Fitting a minibinder to a YbaK domain

The surface this binder covers is a patchwork of short strands, loops and helix ends, with hydrophobic side chains, exposed backbone and a few charges. It belongs to a YbaK/aminoacyl-tRNA synthetase-associated domain-containing protein from Actinomycetes. Every structure here is computed, and every binding outcome is a prediction from those models, not a measurement.

The target sequence: MLKESGVRYELLSHPPEGHTARASELRGHPLSAAAKCMIVTVEGPYAGDRQVLAVIPGDRRVALPRVAAEFGGRRARLARRELAERLSGCVSGSIIPFAFHDELSLLADPALLAEPVLYFNAARLDLSVALATEDYRALANPKIVPIAE

The starting binder, 72 residues long: EDEDEDEDEDEEEFAELMMELMFNMARFLKKLPKKNRERFFEFYQAFKAAAFEGNAEELLELFQQMYRELIQ

The binder's first helix lies across target Y9, L11, F98 and L139, while its second runs past target G89, F100 and H101. Each design makes a few swaps in the running best, which at first is the starting binder. Swaps always refer to binder residues.

The predicted verdict on F23->L, K30->M and K34->Y is sharply reduced binding. In the first helix, F23 reaches target V7, Y9, F98, L131 and L139, whereas leucine keeps only V7 and Y9. M30 gives up a hydrogen bond to the backbone of target A138, and Y34 finds no steady partner. A half-filled hydrophobic patch is a likely cause, though the swaps cannot be separated.

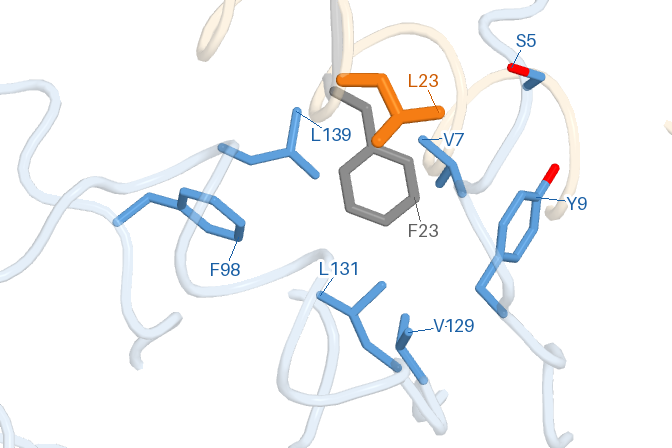
F23->L near target V7, Y9, F98, L131 and L139, with the old side chain gray, the new one orange and target residues blue. Each close-up shows one of several predicted models, with close polar atoms joined by dashes; the discussion ignores those that don't recur across predictions.

Provided K34->R, F41->Y and K48->R are present, the binder's predicted grip stays about the same. In the second helix, Y41 keeps the ring's contacts with target F100 and H101 and adds hydrogen bonds to the backbone of R86, L87 and G89. R48 preserves the bond to target G89, and position 34 remains peripheral. The extra bonds may only repay the cost of displacing water.

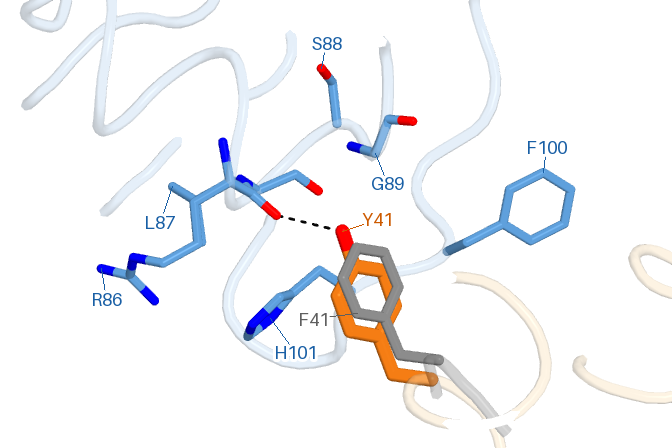
F41->Y beside target R86, L87, G89, F100 and H101.

Carrying A15->V, R37->S and F40->W, the binder is expected to fall far short of the running best. V15 adds a contact with target L11, but S37 trades a salt bridge to target D102 for a hydrogen bond. W40 hardly reaches target F100, which the original phenylalanine rests against, so the larger ring may fit poorly.

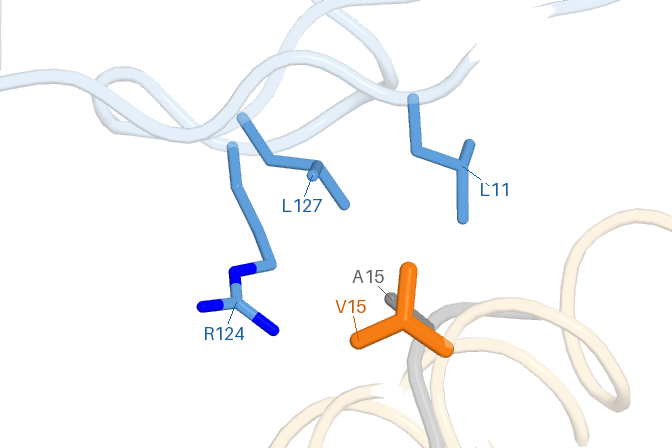
A15->V near target L11, R124 and L127.

For M18->L, Y44->W and F63->Y, the computed verdict is essentially unchanged binding. W44, in the second helix, stays against target F100, extends to I96 and hydrogen bonds to the backbone of S88. Position 18 only grazes the target, and 63 makes no lasting contact. There seems to be room for a bigger aromatic at 44, without a clear reward.

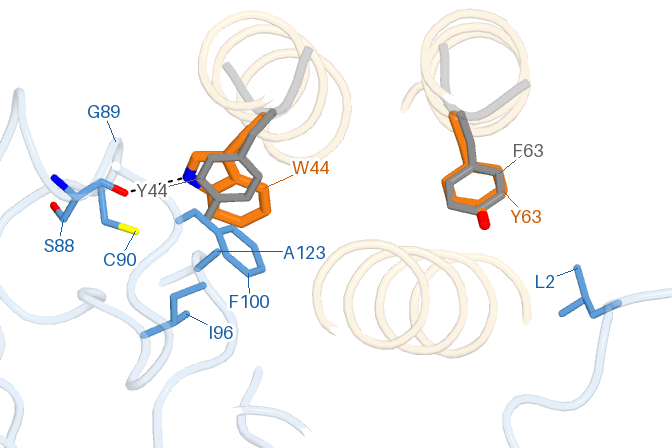
Y44->W and F63->Y, with target S88, I96 and F100.

With F41->L and Y44->N, the modelled hold loosens. L41 keeps target H101 but loses F100, and N44 offers F100 a small polar group in place of a ring. The binder's R37 salt bridge to target D102 also disappears. Removing both aromatics probably leaves this loop less well covered.

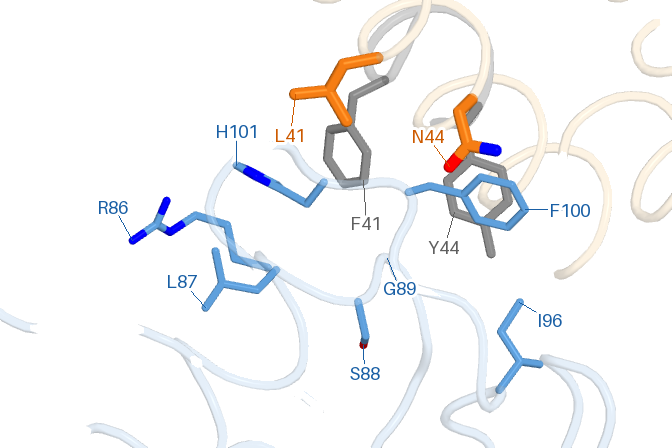
F41->L and Y44->N near target F100 and H101.

A design with A26->W and F40->V is predicted to trail the running best badly. A26 sits against target F98 and F100. Tryptophan spreads farther, onto A99, L139 and A140, but binder F23 loses target L131 and V40 no longer reaches F100. The bulky newcomer may disturb a close fit while valine leaves a gap.

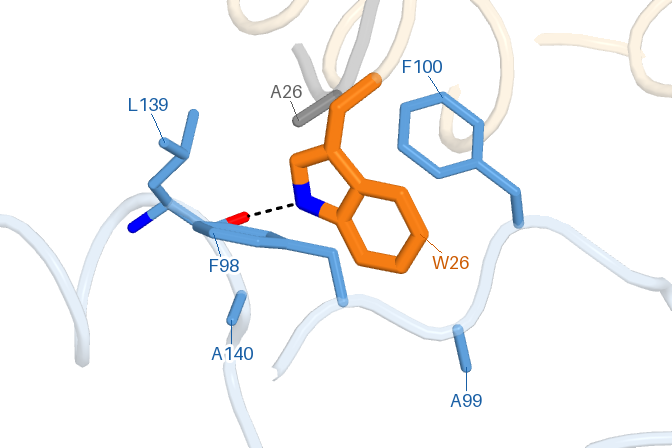
A26->W among target F98, A99, F100, L139 and A140.

The prediction for M22->E, F23->L and L60->Y is much weaker binding, and the model cannot place the binder reliably. There are therefore no new contacts to interpret. Putting a charge where M22 meets target F100 while shrinking F23 is plausibly costly. The original L60 has no steady role at the interface.

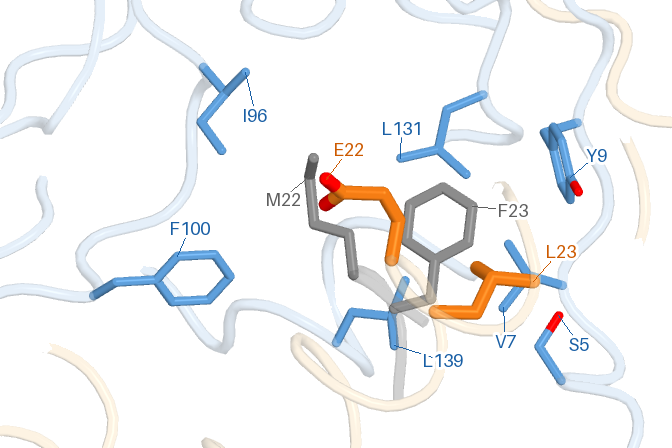
F23->L and M22->E laid onto the earlier design's pose, near target V7, Y9, F100 and L139.

Once F14->H, A26->S and F41->Y are in, the grip is expected to slacken. Position 14 stays clear of the target. S26 retains target F98 and F100 and bonds to the backbone of L139, while Y41 keeps F100 and H101 and bonds to the backbone of R86. These contacts don't explain the loss. Since Y41 was tolerated earlier, suspicion falls on the other swaps, perhaps a polar serine amid rings.

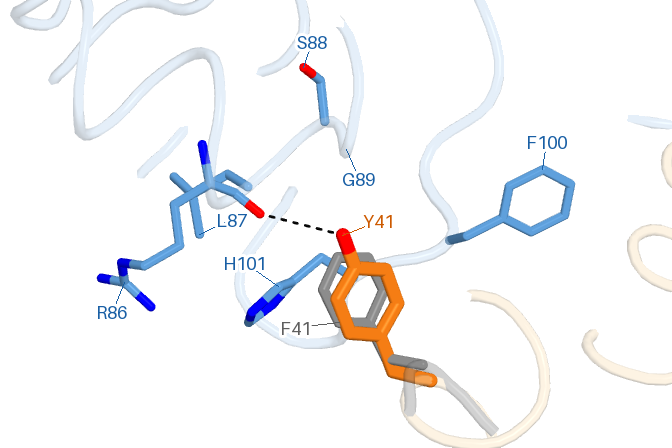
F41->Y with target R86, F100 and H101.

Bearing F14->M, Y44->A and L60->F, this binder greatly underperforms the running best in predicted binding. Alanine at 44 is too short to reach target F100, and binder F23 slips off target F98. Neither 14 nor 60 engages the target, so the missing ring is the most visible explanation, though effects on the binder's fold are possible.

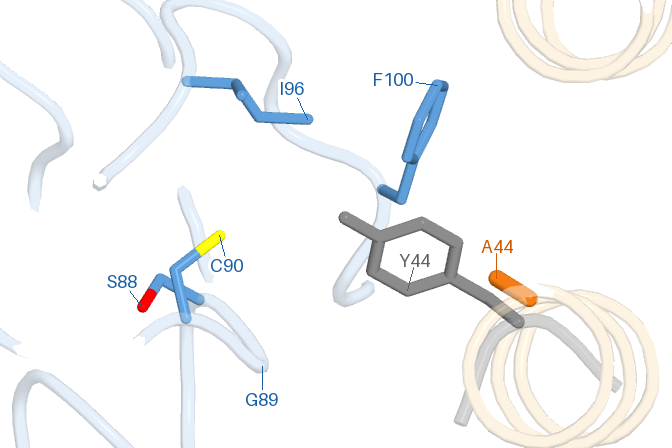
Y44->A near target S88, I96 and F100.

The modelled verdict on A15->Q and Y44->W is little change in binding. Q15 touches target L127 just as alanine does. W44 again bonds to the backbone of target S88, and it lies against I96, F100 and A123. For a second time, tryptophan looks like an even trade for tyrosine.

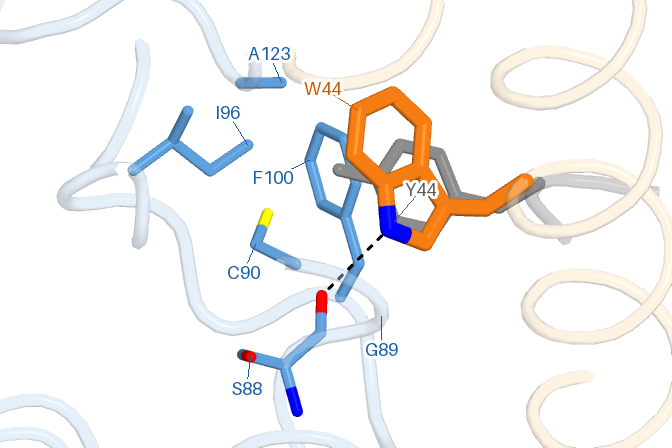
Y44->W beside target S88, I96, F100 and A123.

Given A15->N, E38->K and G54->Y, the predicted hold tightens. N15 keeps target L127 and hydrogen bonds to target R124, as does Y54 from a binder loop that previously made no steady contact. Binder E11 adds a salt bridge to the same arginine. K38 only skims target D102, and binder R37 loses its bridge there. Surrounding R124 with oxygen partners may drive the gain, though no swap is tested alone. All three carry forward in the new running best.

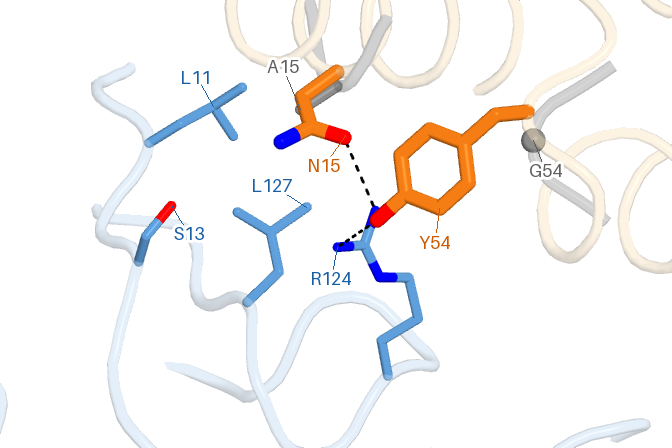
A15->N and G54->Y near target R124 and L127.

With K38->T and F41->I, the binder is computed to bind less well than the running best. T38 loses only a glancing contact with target D102. I41 touches target H101 and D102 but gives up S88 and F100, suggesting that a branched aliphatic side chain cannot span the loops as a ring does.

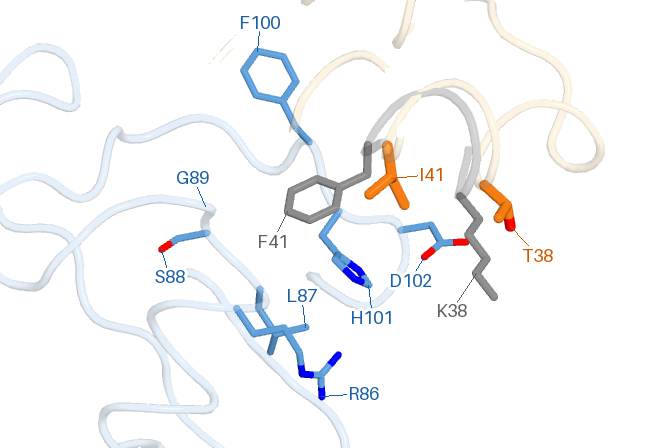
F41->I and K38->T near target S88, F100, H101 and D102.

The forecast for F41->P, Y44->P and K48->R is a steep drop in binding. P41 scarcely meets target H101, although P44 touches both F100 and H101. R48 lies against target G89 and C90 without the old backbone bond, and binder F40 loses target F100. Proline lacks the amide hydrogen a helix needs, so this pair probably distorts the second helix as well as removing its rings.

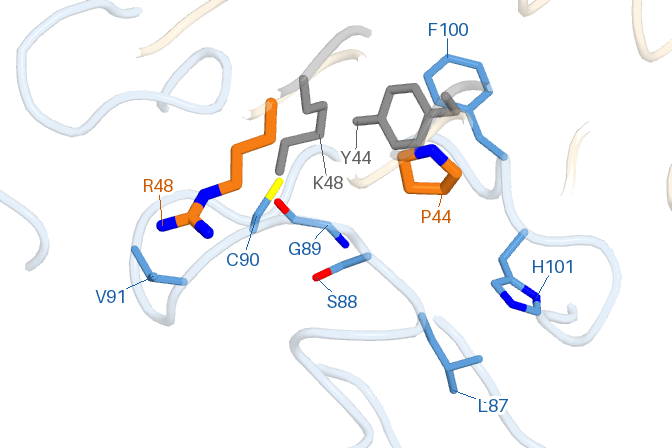
Y44->P and K48->R near target G89, C90, F100 and H101, with the old binder laid onto the new pose.

If N15->F, E16->D and K38->Y are made, the hold is predicted to weaken. F15 touches target R124 and L127 but cannot keep asparagine's hydrogen bond, and binder E11 loses its bridge to R124. The shorter D16 exchanges a salt bridge with target K3 for hydrogen bonds to Y9. Y38 stays marginal. The lost polar pairings may account for the decline.

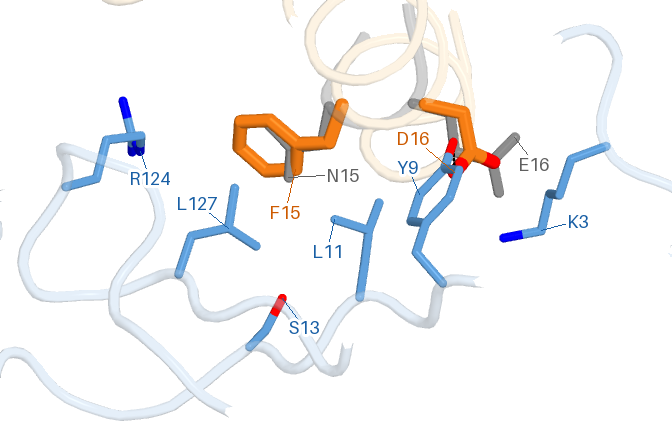
N15->F and E16->D near target K3, Y9, R124 and L127.

The design carrying E16->M, E20->R and F41->L falls behind the running best in modelled binding. M16 trades the bridge to target K3 for contact with Y9 and L11. E20 hydrogen bonds to target S5 and Y9, and arginine replaces that network with a salt bridge to E4. L41 again loses target F100, so either helix could be responsible.

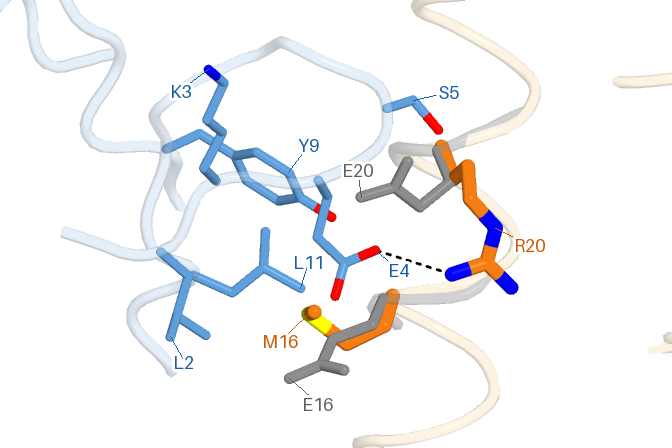
E20->R and E16->M beside target K3, E4, S5, Y9 and L11.

The computed verdict on N24->K and K48->L is improved binding. In the first helix, N24 only brushes target S5, whereas lysine forms a salt bridge with E4, this time leaving binder E20 in place. L48 loses the backbone bond to target G89 but still rests against it, and binder F41 gains target L87. Either the charge pair or a more hydrophobic fit could explain the gain. Both swaps join the running best.

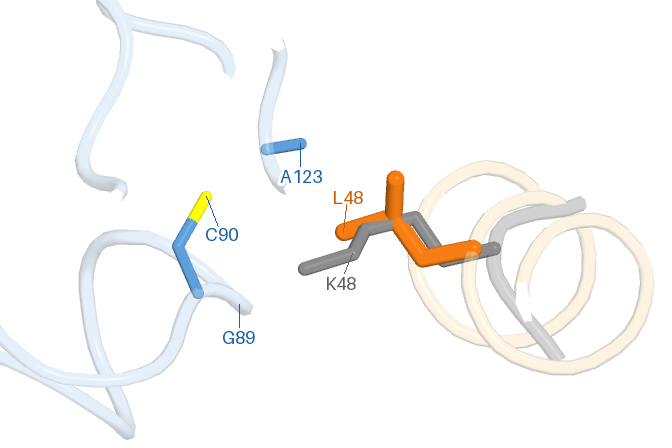
K48->L near target G89, C90 and A123.

Provided the binder has M22->W, F23->T and K24->S, its predicted grip loosens drastically. W22 extends from target F100 to I96 and F98, but T23 keeps only V7, abandoning Y9, L131 and L139. S24 loses the bridge to target E4. Extra bulk next door apparently does not make up for these losses.

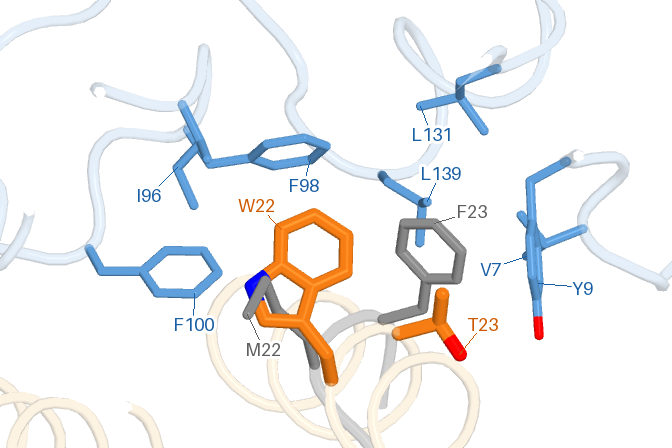
F23->T and M22->W among target V7, Y9, F98, F100, L131 and L139.

With K38->T and F52->Y, the binder is expected to roughly match the running best. Y52, in the second helix, gains contact with target R124. T38 leaves target D102, which binder K34 and R37 now engage. This suggests lysine at 38 is dispensable, and that isoleucine at 41 was the likelier problem when T38 appeared before.

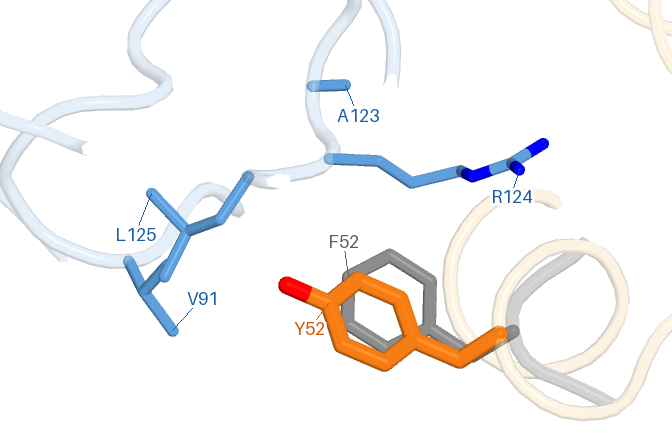
F52->Y near target A123 and R124.

For A26->L and Y44->L, the predicted verdict is reduced binding. L26 still meets target F98 and F100, and L44 still meets F100, so the contacts alone don't explain it. Leucine may be too bulky at 26, or a poor substitute for a flat ring at 44.

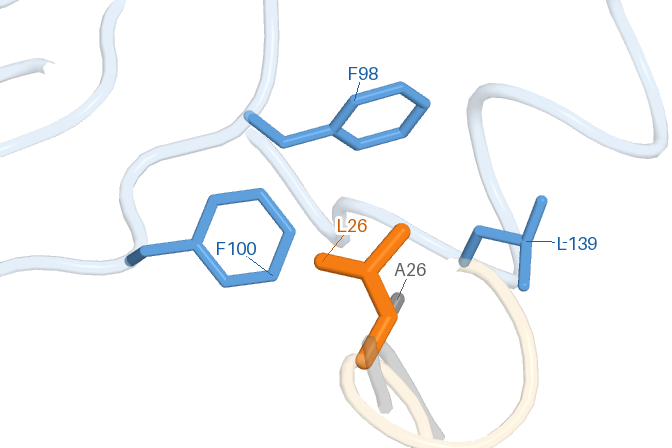
A26->L beside target F98, F100 and L139.

The best design overall carries A15->N, N24->K, E38->K, K48->L and G54->Y. It is predicted to bind better than the start, with a confidently modelled interface.

Its sequence: EDEDEDEDEDEEEFNELMMELMFKMARFLKKLPKKNRKRFFEFYQAFLAAAFEYNAEELLELFQQMYRELIQ

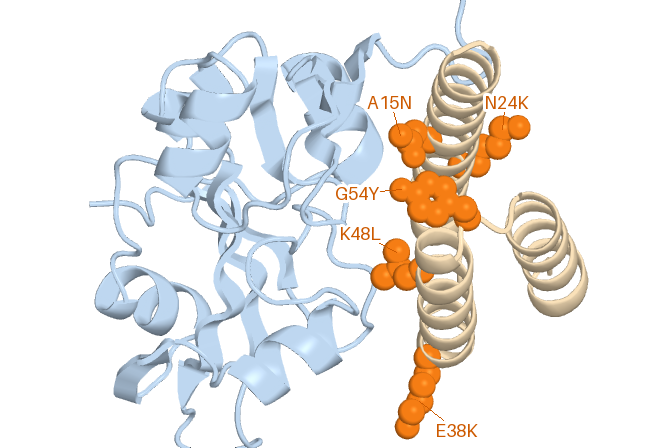
The final complex, with the target pale blue, the binder pale orange and side chains that differ from the start as orange spheres.

The predictions favor a binder that keeps its hydrophobic center and adds polar partners at the rim. On the first helix, they favor M19 against target Y9, L11 and V129, phenylalanine at 23 against V7, Y9, L131 and L139, and a small alanine at 26 against F98 and F100. Target F100 also gathers binder M22, L29, F40, F41 and Y44. Positions 41 and 44 appear to need aromatics, with tyrosine tolerated at 41 and tryptophan at 44.

Around that center, the models favor N15 and Y54 hydrogen bonding to target R124, E20 bonding to target S5 and Y9, K24 pairing with target E4, and L48 against target G89. Because swaps came in groups, these individual preferences remain inferences. The predictions argue against shrinking F23, replacing A26 or F40, removing the rings at 41 and 44, putting prolines in the second helix, and giving up a well-placed ring or hydrogen bond network merely to add contacts elsewhere.